Fitting a minibinder to a mixed surface on an Imm-5-like domain

A surface that mixes charges with nonpolar groups poses a chemical problem: a binder must displace water without leaving buried polar groups unpartnered. This site, on an Imm-5-like domain-containing protein, set acids and bases among aromatic rings and aliphatic side chains.

Target sequence: MDEITFELSTNTKQRDLLRWAMDCAYHVLTFYEEEYPNDKRPRAAIEAGGKWLNNEITVSEARSLAFKAHAAAREAKNEQAIFVARSAGHTAATVHVKTHAVHAANYALRVFDYSEKEKEKERIWQYERLLKIIKKTID

Starting minibinder, 92 residues: NDDDDDDEDDEDDEESQAEFREKFLKQQKLESEVSRLIKSASPSELKKALKKIKKKLKKFIKKYGDKNGVVKEELEDAEAKIKRRLERAESQ

The two are predicted to dock like this:
Amino acid sequence: MDEITFELSTNTKQRDLLRWAMDCAYHVLTFYEEEYPNDKRPRAAIEAGGKWLNNEITVSEARSLAFKAHAAAREAKNEQAIFVARSAGHTAATVHVKTHAVHAANYALRVFDYSEKEKEKERIWQYERLLKIIKKTID
Amino acid sequence: NDDDDDDEDDEDDEESQAEFREKFLKQQKLESEVSRLIKSASPSELKKALKKIKKKLKKFIKKYGDKNGVVKEELEDAEAKIKRRLERAESQ
């Protein structure tokens, strides 16, 4: 991730970082689900973020779903699926510790390691998405 | 009800910006090293690298337990990647 996005994230509230991590992970989720259409552990970890924001689950339940997403990463056989599952796990962990959001975004970027051009497009998208979330909270 | 995660396994919770940057750089360095290894290393060199990675993981788990962290995650992913590379080499 570039320095501008990192610095912006360090000054961002946990709830906004969680929304950003969810957006980053959802943006690449298809790279996992196309390979493993019957394994919903990464999706469930991303959904844990939204459920926690809505007071539907506890931090402990979100952390349990994060561990299941990381288990999916260890079982996956291609790098893109591994990185999606890692991104999803860190998204759920953002509920507990806000710096996990940066890890979720970084893993989502690595899905595009095959092309510097596509990775740069995704990096820009992630930055613009964070800005949109912050602006929505301020108003 | 209080959350069980508030007090005791907080290595992630108290991470400074400097500690975050250090872990991130270690992760990137390890990823780069493994990527180069996968492209050009002989099966013998890959087997040596796999052994070294397994030792690092064992030491990491002994010292910090089975907690998540991006350096541990990179070692796990590297182990799996090298194993798959060796399997392809052996099946040819």
């Amino acid at each position: 991730m570039d320095e501008i996005t990192f610095e912006l994230s360090t000054n961002t509230k946990q709830r906004d970082l969680l929304r950003w991590a969810m957006d980053c992970a959802y943006h690449v989720l298809t790279f996992y689900e196309e390979e493993y259409p019957n394994d919903k552990r990464p999706r469930a970890a991303i959904e844990a973020g939204g459920k926690w924001l809505n007071n539907e689950i506890t931090v402990s339940e979100a952390r349990s779903l994060a561990f299941k997403a990381h288990a999916a990463a260890r079982e996956a056989k291609n790098e893109q699926a591994i990185f999606v599952a890692r991104s999803a796990g860190h998204t759920a962990a953002t509920v507990h510790v806000k710096t996990h959001a940066v890890h979720a975004a970084n893993y989502a970027l690595r899905v595009f390691d095959y092309s510097e051009k596509e990775k740069e497009k995704e990096r820009i998208w992630q930055y613009e998405r964070l800005l949109k979330i912050i602006k929505k909270t301020i108003d | 009800n209080d959350d069980d995660d508030d007090d005791e396994d907080d290595e992630d919770d108290e991470e400074s910006q400097a500690e975050f940057r250090e872990k991130f750089l270690k992760q990137q360095k390890l990823e780069s090293e493994v990527s180069r290894l996968i492209k050009s290393a002989s099966p013998s060199e890959l087997k040596k690298a796999l052994k070294k990675i397994k030792k690092k993981l064992k030491k990491f788990i002994k010292k910090y337990g089975d907690k998540n962290g991006v350096v541990k995650e990179e070692l796990e992913d590297a182990e799996a990647k090298i194993k798959r590379r060796l399997e392809r080499a052996e099946s040819q």

The binder met the target mainly through its helices 2 and 4. Each mutant was made from the template, the best design so far, and compared with it. All structures and outcomes came from computational prediction and comparison, and none was measured.

With F24Y, the modelled complex seemed just as tightly bound. On binder helix 2, tyrosine rested against target N106 as phenylalanine had, and its hydroxyl found no partner. The template kept F24.

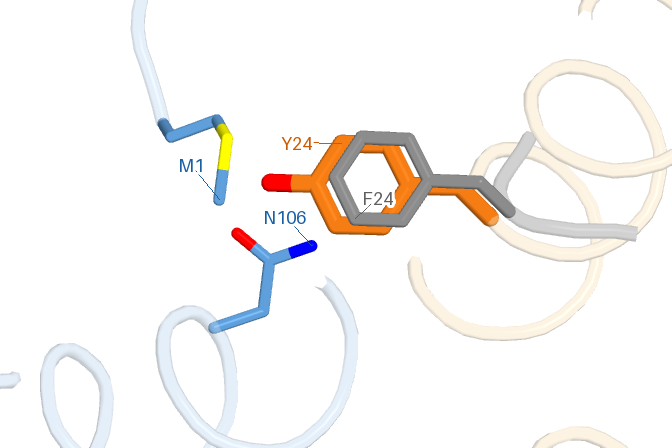
F24Y near target M1 and N106, with the old side chain gray, the new one orange and target residues blue. Only one of the repeated predictions is pictured each time, with dashes for its possible hydrogen bonds; the text follows the consensus of the predictions, so the two can differ.

The N68E+K81I mutant was predicted to bind more tightly and became the template. Binder loop position 68 lost its contact with target H70. On helix 4, I81 gave up lysine's salt bridge to target E79 but lay against both E79 and I82. The binder also moved, bringing its F24 onto target M1, F6 and V102. Better nonpolar contact may explain the gain, though neither substitution was tested alone.

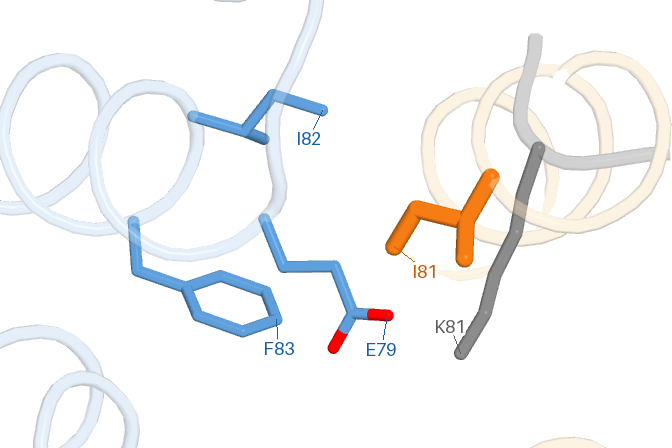
K81I beside target E79, I82 and F83.

E68K+E73Q gave a comparable predicted hit and was set aside. Binder position 68 stayed clear of the target with either charge. On helix 4, Q73 kept the contact with target R86 and the hydrogen bond to H90 but lost the one to Y107, suggesting that a negative charge was not essential there.

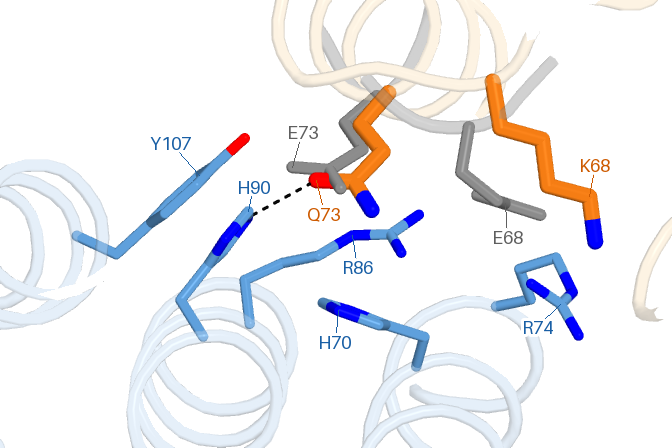
E73Q and E68K with target H70, R74, R86, H90 and Y107.

For V70T, expected binding was on par with the template's. Threonine has nearly valine's shape, and from binder helix 4 it leaned on target H103 in the same way. V70 stayed.

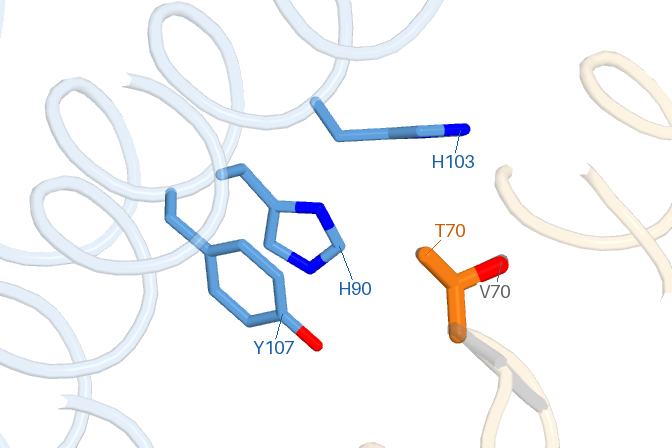
V70T among target H90, H103 and Y107.

Upon R21K, the complex was predicted to form as readily as before. Lysine on binder helix 2 still touched target F6 but lacked arginine's salt bridges to E3 and E7, which perhaps counted for little because water competes for such pairs. The template was unchanged.

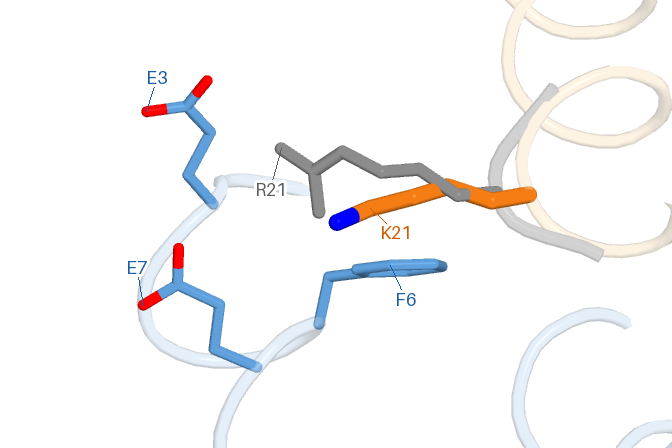
R21K facing target E3, F6 and E7.

With F24L+E74F, the modelled complex was far less stable, and the pair was dropped. Binder L24 reached only target F6, where the ring had also covered M1 and V102. On helix 4, F74 lay against target R110 in place of a salt bridge. The binder moved, and its F20 left target F6 and V102. Either a depleted nonpolar cluster or the loss of a polar partner for R110 could have been responsible.

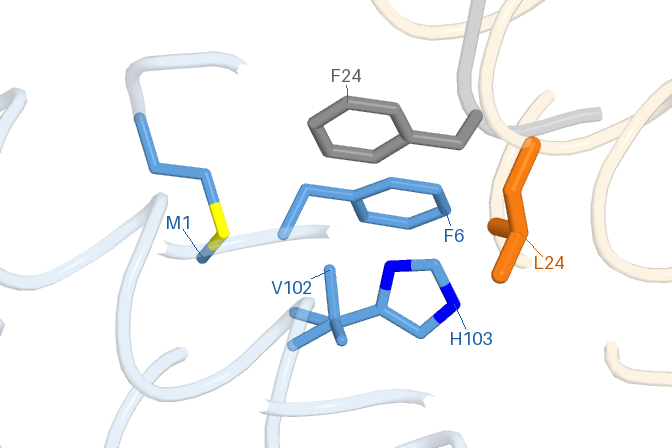
F24L with target M1, F6, V102 and H103.

With D9N, the computed complex seemed no tighter or looser. This position on binder helix 1 made no lasting contact as acid or amide, and the change was not kept.

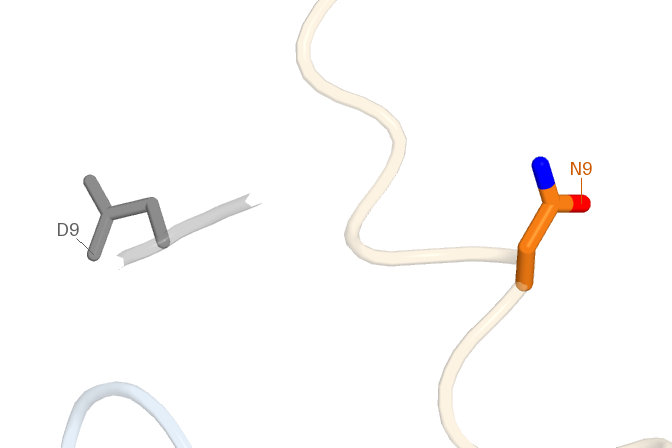
D9N, with the old binder laid onto the new pose and no target residue close enough to draw.

The E31R+V70A mutant was predicted to bind less tightly and was discarded. On binder helix 2, E31 had hydrogen-bonded to target N106 and paired with R110, although it sat near the like-charged D113. Arginine paired with D113 but brought positive charge close to target R110 and K119. Binder A70 only grazed target H103, and the binder settled differently. Repulsion, lost packing or both may have been the cost.

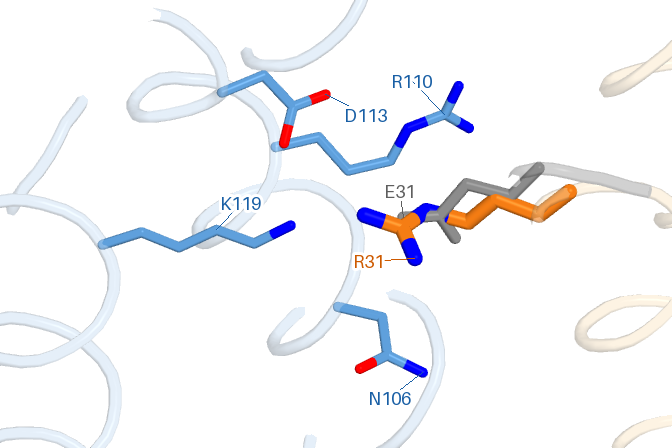
E31R among target N106, R110, D113 and K119.

D13S+V70T was a comparable hit in the prediction, so the template stood. Position 13 on binder helix 1 stayed off the target, and T70 again preserved the contact with target H103.

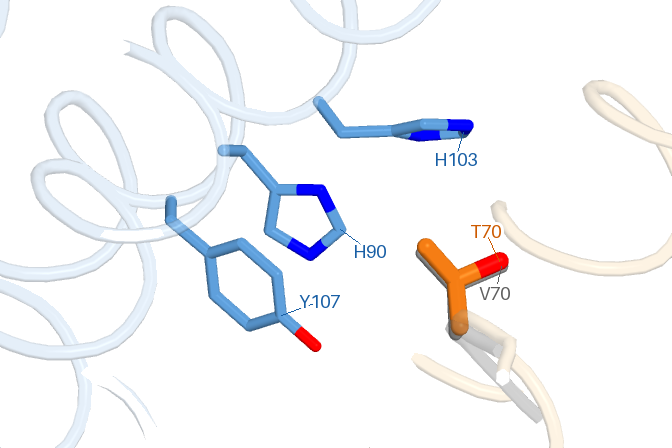
V70T beside target H90, H103 and Y107.

For E73W+D77E, expected binding was much weaker, and the mutant was dropped. Binder W73 spread over target H70, R86 and H90 but lost glutamate's hydrogen bonds to H90 and Y107. One turn along helix 4, E77 kept the salt bridge to target R86 and took up a hydrogen bond to Y107. The binder's salt bridges from E74 to target R110 and from R85 to target E79 disappeared. Enlarging both side chains may have crowded this polar network.

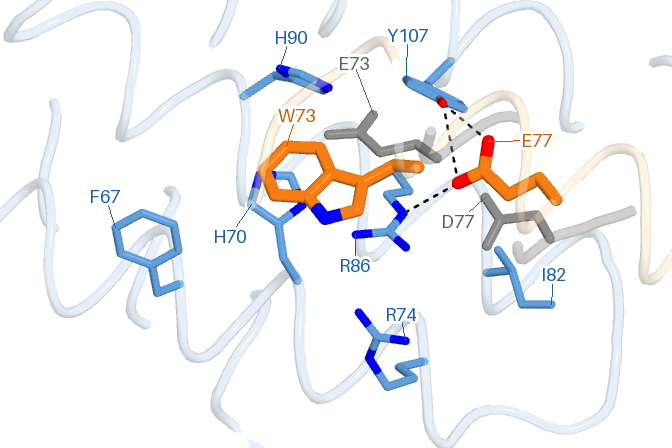
E73W and D77E with target residues including H70, I82, R86, H90 and Y107.

Upon D9N+Q28K, the complex was predicted to form about as readily, and neither change was kept. Binder N9 again lay away from the target. On helix 2, glutamine had only brushed target M1 and N106, and lysine only brushed M1, so little seemed to be at stake.

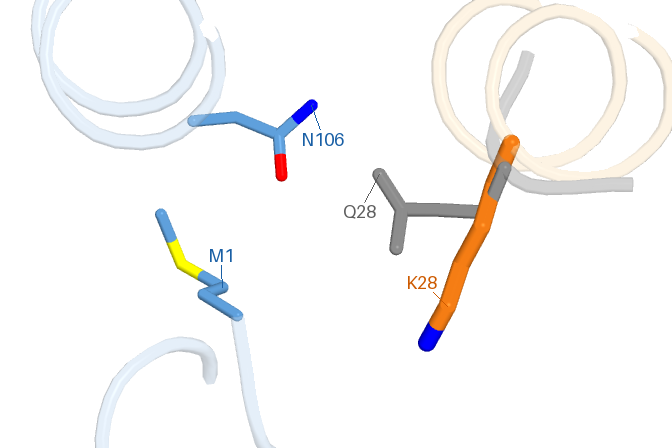
Q28K near target M1 and N106.

With L25F, the modelled complex was more stable, and this mutant became the template. Leucine on binder helix 2 had made no lasting contact, whereas phenylalanine reached target D2, E3 and F6. Neighboring binder F24 also gained target H103. The longer, flat side chain probably extended the aromatic cluster around target F6, and here the gain belonged to a single substitution.

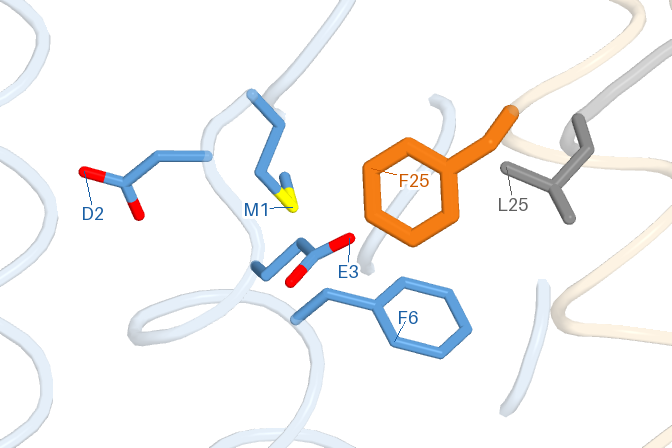
L25F with target M1, D2, E3 and F6.

With D3Q+R84Q, the predicted complex seemed just as tightly bound. Position 3 on binder helix 1 touched nothing on the target before or after. On helix 4, Q84 still lay against target K77 but lost arginine's hydrogen bond to the A76 backbone, apparently at little cost. The template was retained.

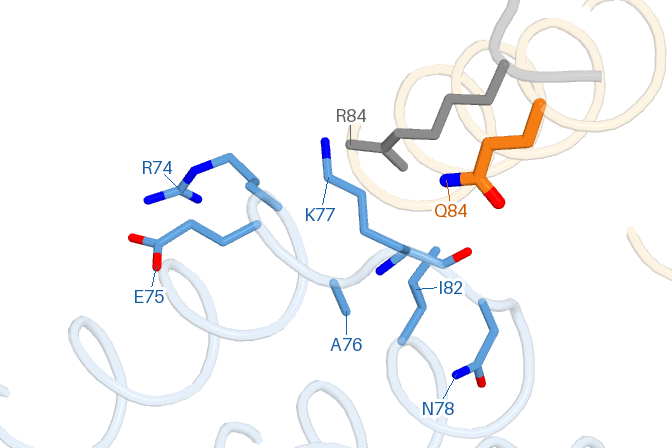
R84Q beside target residues including A76, K77 and N78.

The D4E+E11S mutant was predicted to bind as tightly as the template and was not adopted. Both positions were on binder helix 1, and neither engaged the target in either form.

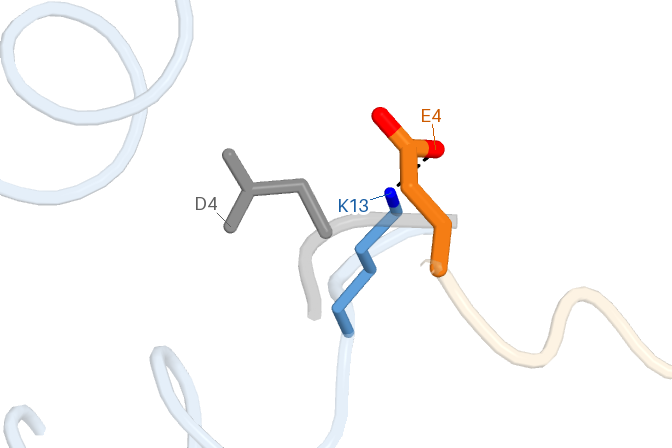
D4E near target K13, with the old binder laid onto the new pose.

A80Q gave a comparable predicted hit. Alanine on binder helix 4 had fallen short of the target, while glutamine touched target I82 and hydrogen-bonded to the backbone of R74 and A76. These bonds may merely have replaced bonds to water, and A80 stayed.

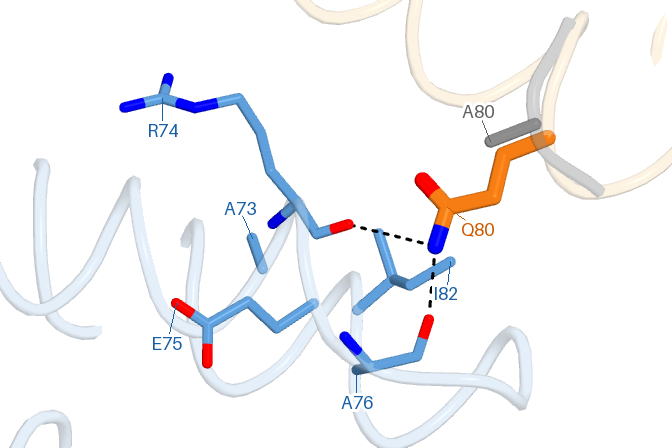
A80Q with target residues including R74, A76 and I82.

For F24E+E73A, expected binding was far weaker, and the pair was rejected. Binder E24 hydrogen-bonded to target H103 and N106 but abandoned M1, F6 and V102. Binder A73 still touched target R86 but could not hydrogen-bond to H90 or Y107. The binder changed position, and its F25 came off target E3 and F6. Both helices lost contacts together, so their shares of the loss could not be separated.

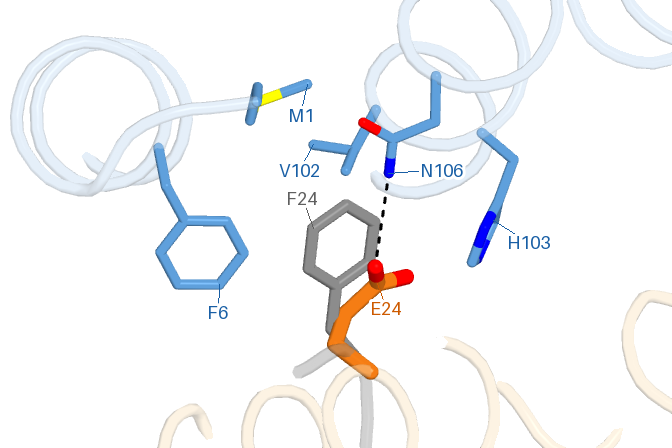
F24E among target M1, F6, V102, H103 and N106.

Upon F25L+D77E, the complex was predicted to form much less readily, so the template stood. Returning to leucine removed the binder's contacts from position 25 to target D2, E3 and F6, and binder F24 lost target H103 and N106. Binder E77 again kept target R86 and reached Y107. Undoing the earlier gain probably explained part of the drop. D77E had now appeared in two large losses, but never alone.

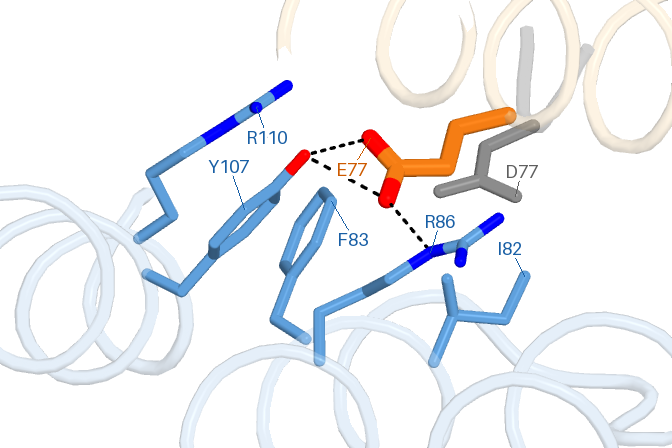
D77E with target I82, F83, R86, Y107 and R110.

With R21K+E74N, the modelled complex was more stable, and both substitutions entered the template. Binder K21 kept target F6 and the salt bridge to E7 but lost E3. Binder N74 replaced the salt bridge to target R110 with a hydrogen bond. Farther along helix 2, binder S35 met target D113, and binder K39 met Y114 and paired with E116. R21K alone had been neutral on an earlier template, hinting that the shorter N74 let the helices settle closer, though it was not tested by itself.

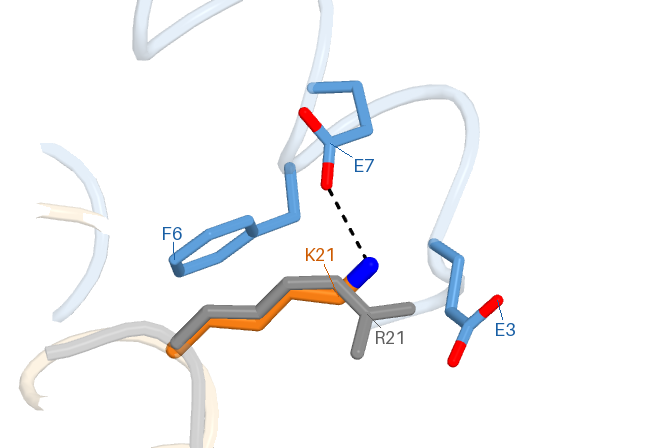
R21K beside target E3, F6 and E7.

With Q17E+A80Q, the predicted complex seemed as tightly bound as the template, which was kept. On binder helix 2, E17 lost glutamine's contact and hydrogen bond with target T10, while binder Q80 bonded to the backbone of target A76. Either both mattered little or their effects cancelled.

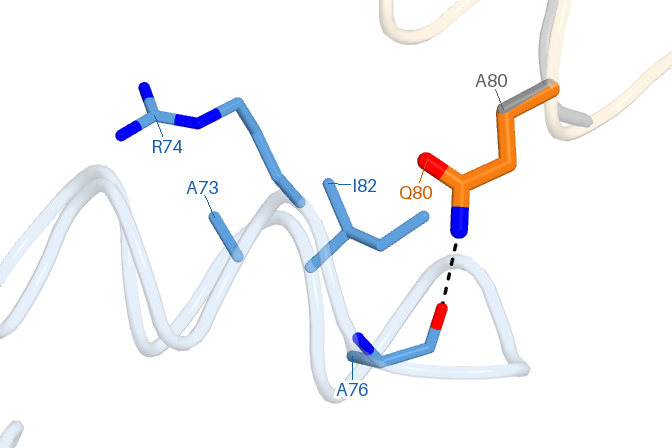
A80Q near target A73, R74, A76 and I82.

The best design carried R21K+L25F+N68E+E74N+K81I. It was predicted to bind far better than the starting design, with a confidently modelled interface.

Final sequence: NDDDDDDEDDEDDEESQAEFKEKFFKQQKLESEVSRLIKSASPSELKKALKKIKKKLKKFIKKYGDKEGVVKENLEDAEAIIKRRLERAESQ

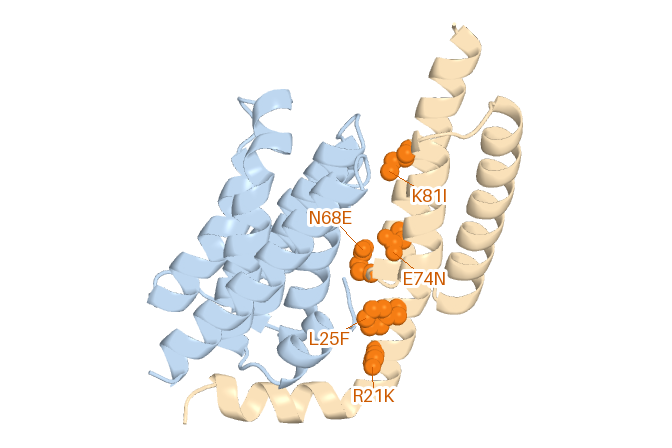
The final complex, with the target pale blue, the binder pale orange and side chains that differ from the start as orange spheres.

On binder helix 2, the predictions favored an aromatic cluster of F20, F24 and F25 over target F6 and the nearby M1, V102 and H103. Phenylalanine at 25 had the clearest support, and tyrosine was tolerated at 24 in the starting design. Beyond the cluster, binder E31 met target N106 and R110, and binder K39 reached target Y114 and E116.

On binder helix 4, the favored designs had valine or threonine at 70 against target H103, glutamate or glutamine at 73 for target H90, and aspartate at 77 for target R86. The best also had a short polar side chain at 74 for target R110 and isoleucine at 81 against target E79, I82 and F83, though each arrived with another substitution.

The predictions argued against leucine at binder position 25 and, from paired substitutions only, against removing the ring at 24, arginine at 31, alanine at 70, alanine or tryptophan at 73, phenylalanine at 74 and glutamate at 77. Changes to helix 1 and extra backbone hydrogen bonds from position 80 brought no predicted benefit.